Review of a minibinder against a Halomonas DUF4128 domain protein

Target, a DUF4128 domain protein from Halomonas: MTYQALVAALIKHALAWGGPEPMEIPNVPAQQHTDNWLRVNVVPGDTITAEVGGKPCPRMTGLVMIQIFTKLEEGWGAAYDIATRIGEHMAYQSIGDIDTLAYTPQDFGEMNGWYQVNVSIPYRC

Starting minibinder: SIERYEKMLRKMFEFLVILRDHSEEVGEPSYKTFVEIIRFNFPDFEVTDEFLKEAYEVYKRLQ

Structure prediction before any mutation:
Amino acid sequence: MTYQALVAALIKHALAWGGPEPMEIPNVPAQQHTDNWLRVNVVPGDTITAEVGGKPCPRMTGLVMIQIFTKLEEGWGAAYDIATRIGEHMAYQSIGDIDTLAYTPQDFGEMNGWYQVNVSIPYRC
Amino acid sequence: SIERYEKMLRKMFEFLVILRDHSEEVGEPSYKTFVEIIRFNFPDFEVTDEFLKEAYEVYKRLQ
């Protein structure tokens, strides 16, 4: 599996989370938002070459990182609800050859006019 | 402000702990990858390269 295919598969899975909020993806111009929204990125880690009996078995690892921005008047509940839904959608999935692991939320609270929660999901291929 | 800066430092340290826990499952990022991760998660936190090098050393020592 190529790096581009891995990133595309993870982004495609994230976009399929089923929520109504828009999710910004990498390399798309920034947009103005007036309602709740998310942002996703995939950061590949170092590749670990496994022991082989005649052919290479490369392993790609990394993180899916998701930021959640909700309107302040809705309080922390909206952000936590979205974090749970996207986290459960992303965690412990088999996406082709990619396995995702447990998600971890981090509550940032009020940041730059939004309530912000970040979610990170480690993966390996 | 000083309060905002202090809040961001606390969130950064919390994040380094989270990243350490992930690293036990998926390995340690290189310094270059670490910087990319930090910049994505803290886009409004202006830090020097020297601060990032120190943060990376702290991250590597966490258990």

All structures and shifts in binding were predicted computationally, and none was confirmed by measurement.

The first variant made the binder changes Phe15→Leu + Pro29→Gly + Phe40→His. Phe15 and Pro29 had only grazed the target, while Phe40 lay against target Arg39, Val40, Asn41, Met65 and Gln67. With these in place, predicted binding fell sharply, and the starting design remained the incumbent. No reliable pose emerged. Losing the well-packed phenyl ring was a plausible cause, though it was not isolated.

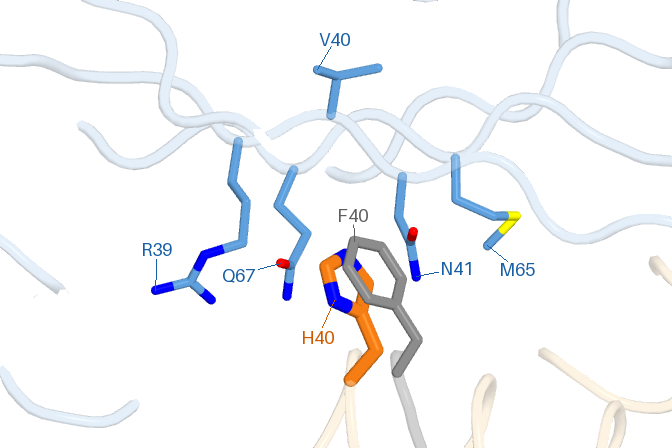
Phe40→His, with the old side chain gray, the new one orange, and target Arg39, Val40, Asn41, Met65 and Gln67 blue. Each close-up shows one of several predicted models, with close polar atoms joined by dashes; the text goes by what most predictions agree on, which may be fewer bonds.

In Glu6→Arg + Val26→Leu + Glu36→Lys, only Val26 had been firmly engaged, against target Thr61 and Pro122. The changes brought no appreciable shift in predicted binding and were not kept. Leu26 met target Leu63 and made a backbone hydrogen bond with target Asp46. Binder Glu24 gained a salt bridge to target Arg124, while binder His22 lost its hydrogen bond to target Ser120, so gains and losses may have cancelled.

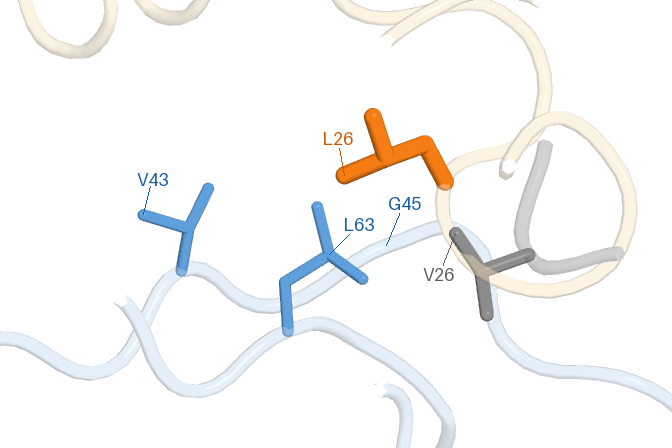
Val26→Leu near target Val43, Gly45 and Leu63, with the old binder laid onto the new pose.

Ile18→Ser replaced a first-helix side chain that rested on target Thr104 and Gln106. Against the incumbent, it was predicted to be far worse. The binder could not be placed with confidence, and serine was probably too small and polar to cover that stretch of strand.

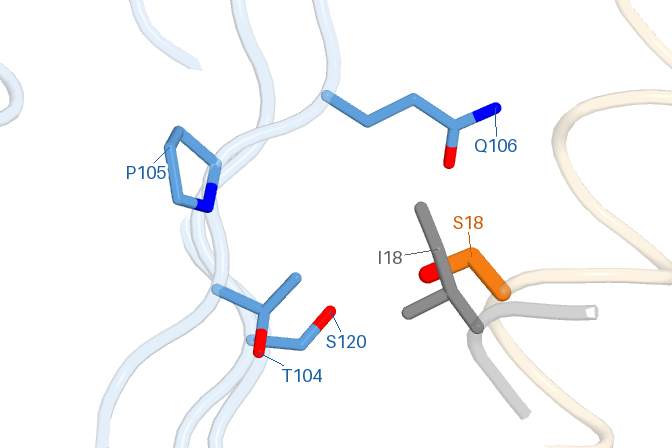
Ile18→Ser beside target Thr104, Pro105, Gln106 and Ser120.

His22→Val removed a ring that contacted target Leu63, Ser120 and Pro122 and hydrogen-bonded to that serine. It was modelled as an affinity-reducing change. There was no dependable pose, but valine's shorter reach and lack of a polar group could explain the loss.

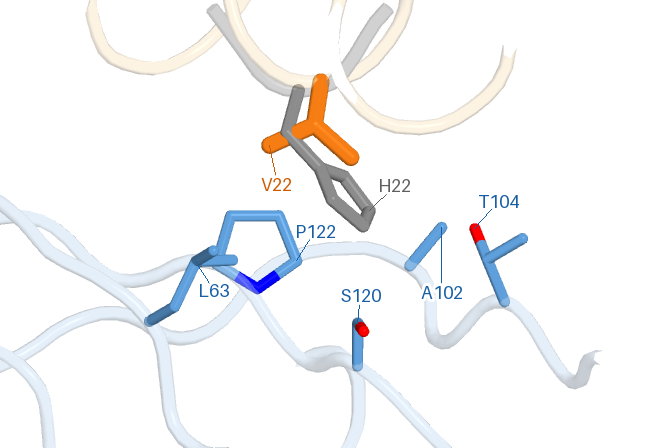
His22→Val among target Leu63, Ser120 and Pro122.

Pro29→Phe altered a binder loop residue that only brushed target Asp46. The prediction flagged an affinity gain, and the variant became the incumbent. Phe29 settled against target Gly45 and Leu63, apparently covering nonpolar surface that proline had not reached.

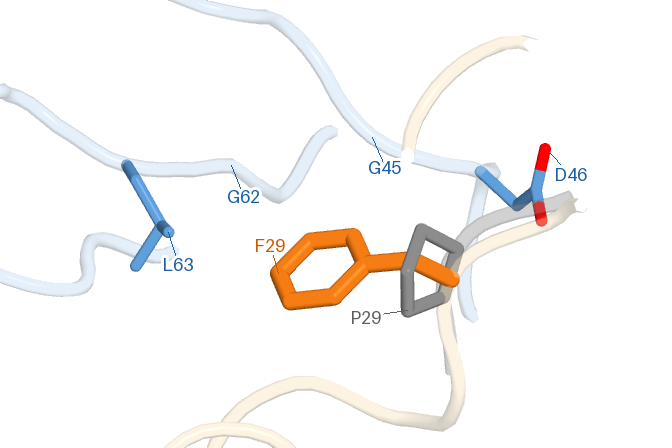
Pro29→Phe with target Gly45, Asp46, Gly62 and Leu63.

His22→Tyr exchanged the histidine bonded to target Ser120 for a larger ring. Predicted affinity diminished versus the incumbent. Tyr22 kept the packing and added target Thr104, but hydrogen-bonded to that threonine instead of Ser120, and binder Lys7 lost its bond to the backbone of target Phe108. The extra bulk may have suited the site poorly.

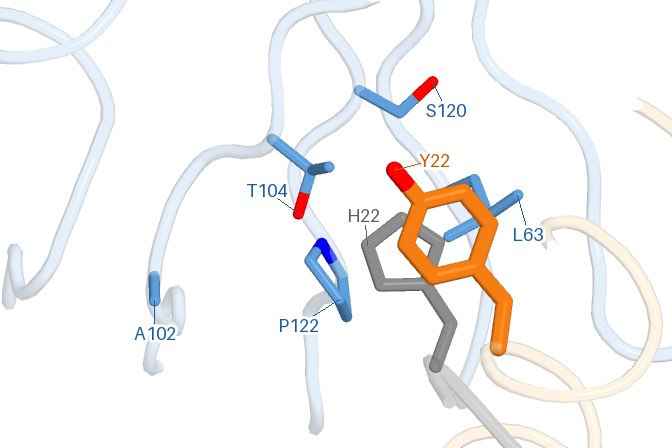
His22→Tyr among target Leu63, Thr104, Ser120 and Pro122.

Val26→Asn put an amide where valine had nestled against target Thr61 and Pro122. With it in place, predicted binding fell steeply. No trustworthy pose was found, and burying a polar group on that patch was probably costly.

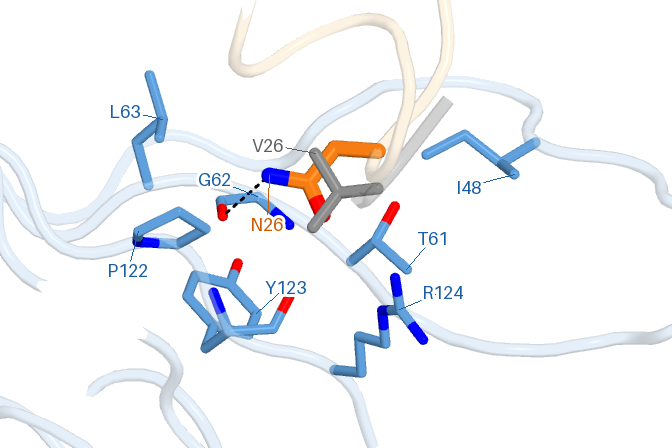
Val26→Asn near target Thr61, Leu63 and Pro122.

Val26→Trp placed a large aromatic side chain at the same contact with target Thr61 and Pro122. It brought a large decline in expected binding. The pose was uncertain, but the result suggested that this site limited size as well as polarity.

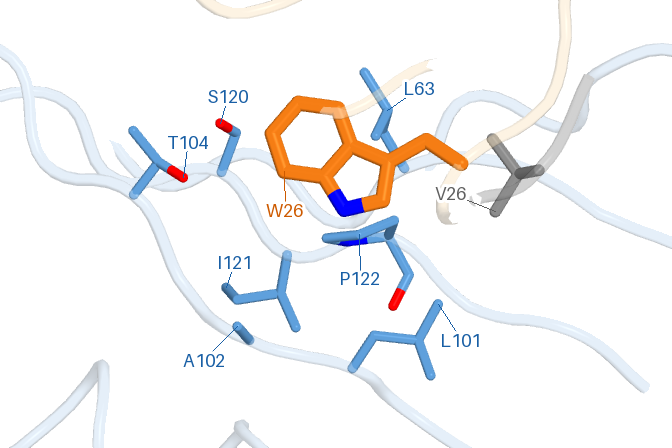
Val26→Trp laid onto the earlier design's pose, near target Leu63, Leu101 and Pro122.

Lys11→Leu changed a first-helix residue that leaned on target Phe108 and hydrogen-bonded to the backbone of target Asp107. It was predicted to be far better than the incumbent and replaced it. Leu11 gave up that bond but kept the Phe108 contact and its own backbone bond to target Gln106. Binder Phe45 took over from binder Met8 against target Met111. An uncharged, branched side chain likely made a better partner for the target's aromatic ring.

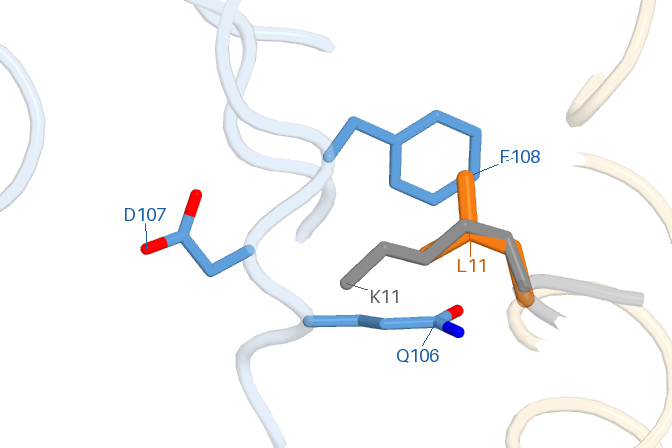
Lys11→Leu beside target Gln106, Asp107 and Phe108.

Asp44→Asn neutralized a binder loop residue that touched and hydrogen-bonded to target Asn112. The change was modelled as affinity-neutral and was not kept. Asn44 made the same contacts, which apparently did not need a charge.

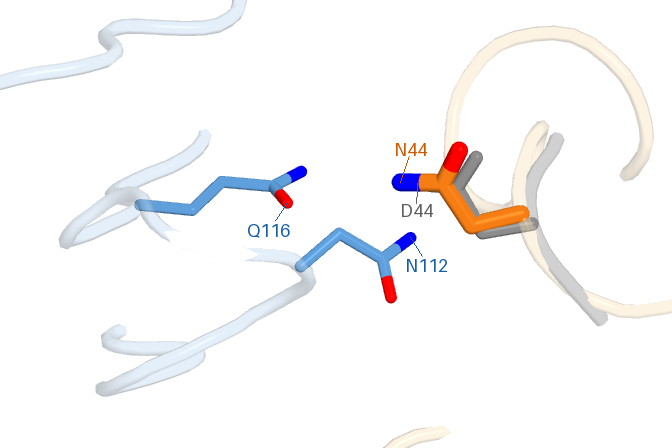
Asp44→Asn with target Asn112 and Gln116.

Val26→Lys brought a long, charged side chain to valine's place against target Thr61 and Pro122. The prediction flagged a large affinity loss. No convincing pose resulted, consistent with a site that preferred a modest hydrophobic residue.

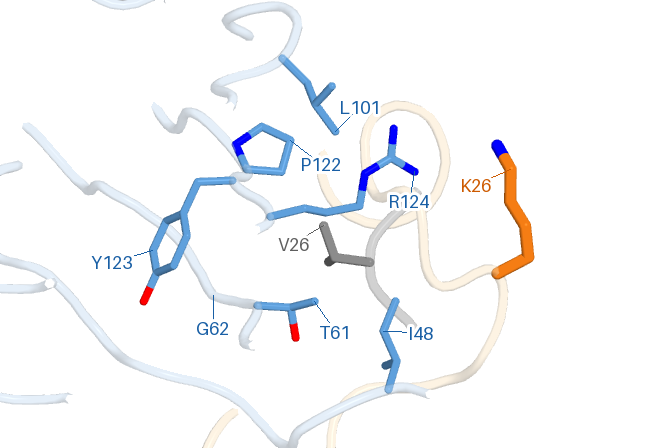
Val26→Lys laid onto the earlier design's pose, near target Thr61, Pro122 and Arg124.

His22→Glu substituted an acid for the histidine that touched target Leu63 and Pro122 and bonded to target Ser120. Predicted affinity was retained, and the incumbent stayed. Glu22 reproduced those contacts, although binder Glu14 lost a hydrogen bond to target Gln106. Reaching the serine with a polar group seemed to matter more than having a ring.

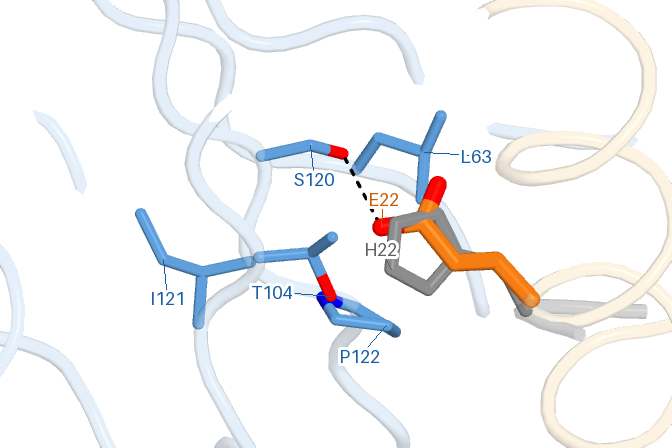
His22→Glu among target Leu63, Ser120 and Pro122.

Thr33→Tyr enlarged a second-helix residue that skimmed the target from Val43 to Asp46. With it in place, predicted binding stayed about level, and threonine was kept. Tyr33 lay against target Val43 and Pro44, while binder Glu14 lost its bond to target Gln106. The added packing appeared to bring no net benefit.

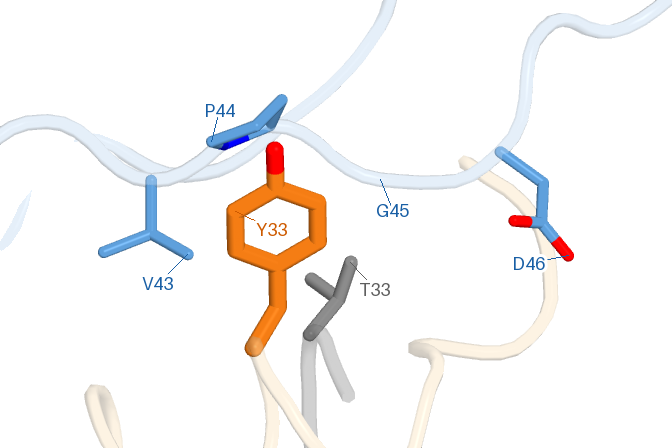
Thr33→Tyr beside target Val43, Pro44, Gly45 and Asp46.

Pro43→Ser changed a binder loop residue in marginal contact with target Arg39 and Gln67. It improved predicted binding and was carried forward. Ser43 still touched those residues only lightly, while binder Phe45 gained contact with target Phe108 and binder Phe29 lost contact with target Leu63. Removing proline may have let the loop settle, but the contacts gave no clear explanation.

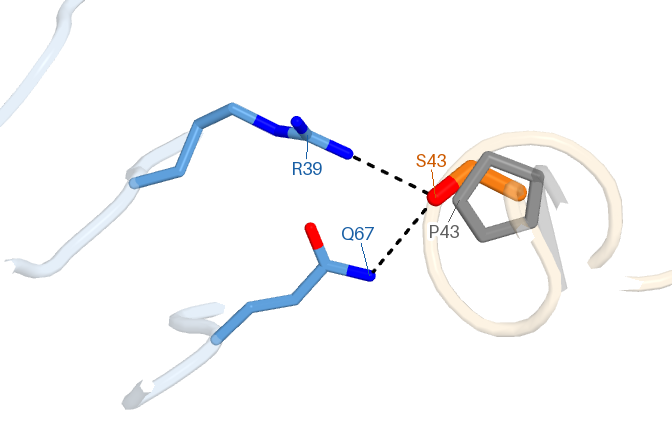
Pro43→Ser with target Arg39 and Gln67.

Phe13→Lys + Glu24→Lys + Asp44→Asn altered two first-helix residues without lasting target contacts, plus the aspartate bonded to target Asn112. The combination was modelled as affinity-enhancing and became the incumbent. Neither lysine engaged the target, while Asn44 bonded to target Asn112 and Gln116. Binder Arg4 gained a bond to target Asn112, binder Glu25 formed a salt bridge with target Arg124, and binder Phe29 returned to target Leu63. No single change could be credited, particularly as Asp44→Asn alone had been neutral in an earlier background.

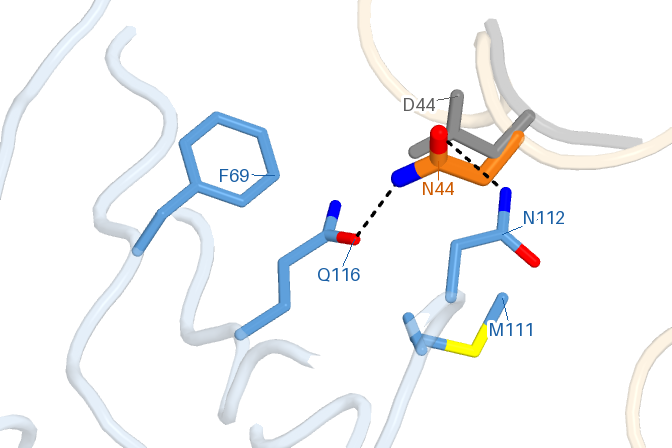
Asp44→Asn near target Phe69, Met111, Asn112 and Gln116.

Glu28→Asp shortened a binder loop residue that scarcely reached target Asp46. It was computed to be about equivalent to the incumbent and was not adopted. Asp28 stayed just as peripheral, which probably explained the result.

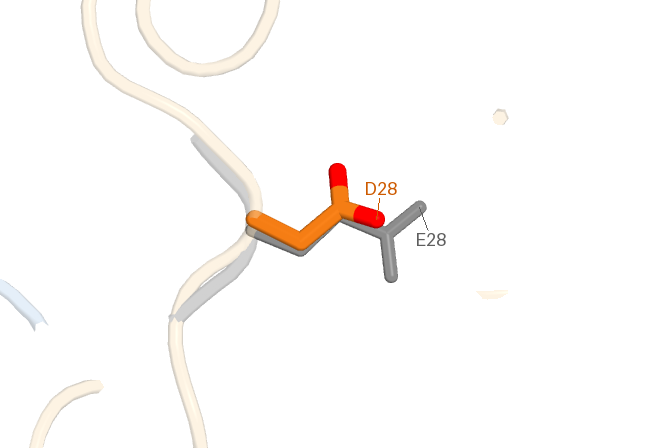
Glu28→Asp, with no target residue close enough to be drawn.

In Glu14→Arg + Ile18→Arg + Phe40→Leu, Glu14 had bonded to target Gln106, Ile18 had covered target Thr104 and Gln106, and Phe40 had spanned target Arg39 to Asn41 and Met65 to Gln67. The prediction flagged an affinity loss. Arg14 lost the hydrogen bond, whereas Arg18 kept its packing and bonded to the backbone of target Pro105. Leu40 packed against only target Asn41 and Met65. That smaller footprint was a likely contributor, though the changes were not separated.

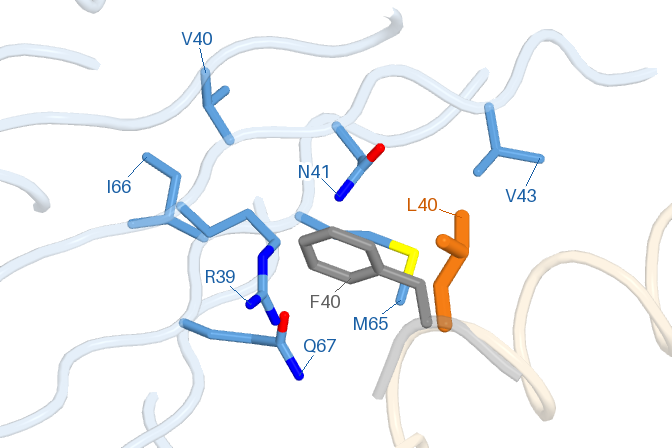
Phe40→Leu among target Arg39, Asn41, Met65 and Gln67.

Leu11→Phe + Glu25→Lys + Glu36→Asp replaced the leucine on target Phe108, the glutamate paired with target Arg124, and the glutamate resting on target Val43. Predicted affinity diminished versus the incumbent. Phe11 kept leucine's contacts, but Lys25 lost the salt bridge, Asp36 made only glancing contact, and binder Lys7 lost its bond to the backbone of target Phe108. A positive charge near the target's arginine may have hurt, although any of the changes could have contributed.

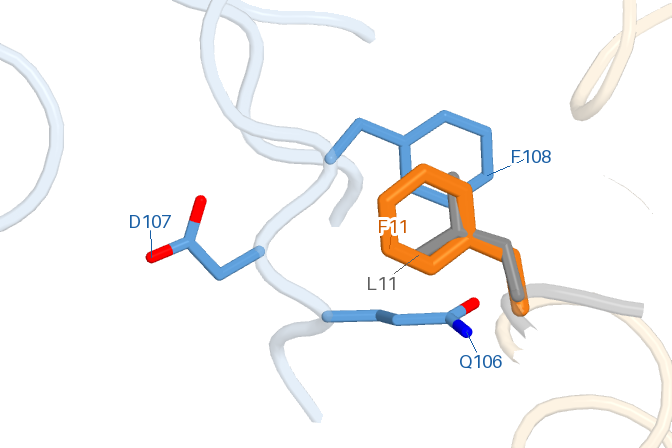
Leu11→Phe beside target Gln106, Asp107 and Phe108.

The best design carried Lys11→Leu + Phe13→Lys + Glu24→Lys + Pro29→Phe + Pro43→Ser + Asp44→Asn. It was predicted to bind far better than the start, with a confidently modelled interface.

Final sequence: SIERYEKMLRLMKEFLVILRDHSKEVGEFSYKTFVEIIRFNFSNFEVTDEFLKEAYEVYKRLQ

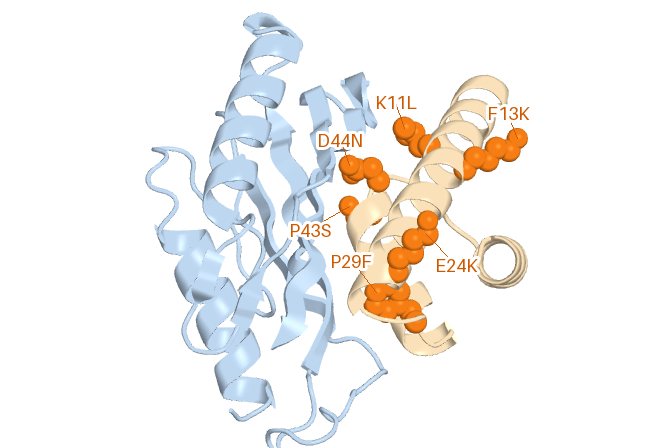
The final complex, with the target pale blue, the binder pale orange, and side chains that differ from the start as orange spheres.

Overall, the predictions favored well-sized hydrophobic side chains laid across the target's strands. On the binder's first helix, these were Leu11 on target Phe108, Ile18 on target Thr104 and Gln106, and Val26 on target Thr61 and Pro122. Further along, binder Phe29 covered target Gly45 and Leu63, and binder Phe40 bridged the strands carrying target Asn41 and Met65, though it was never changed alone.

Among polar residues, they favored histidine or glutamate at binder position 22, within reach of target Ser120, and serine over proline at binder position 43. In the best design, that serine bonded to target Arg39 and Gln67, binder Asn44 bonded to target Asn112 and Gln116, and binder Glu25 paired with target Arg124.

The predictions argued against asparagine, lysine or tryptophan at binder position 26, serine at 18, and valine or tyrosine at 22. Less directly, they discouraged giving up binder Phe40 or reversing the charge of binder Glu25. The changes tried at binder positions 28 and 33 made little predicted difference.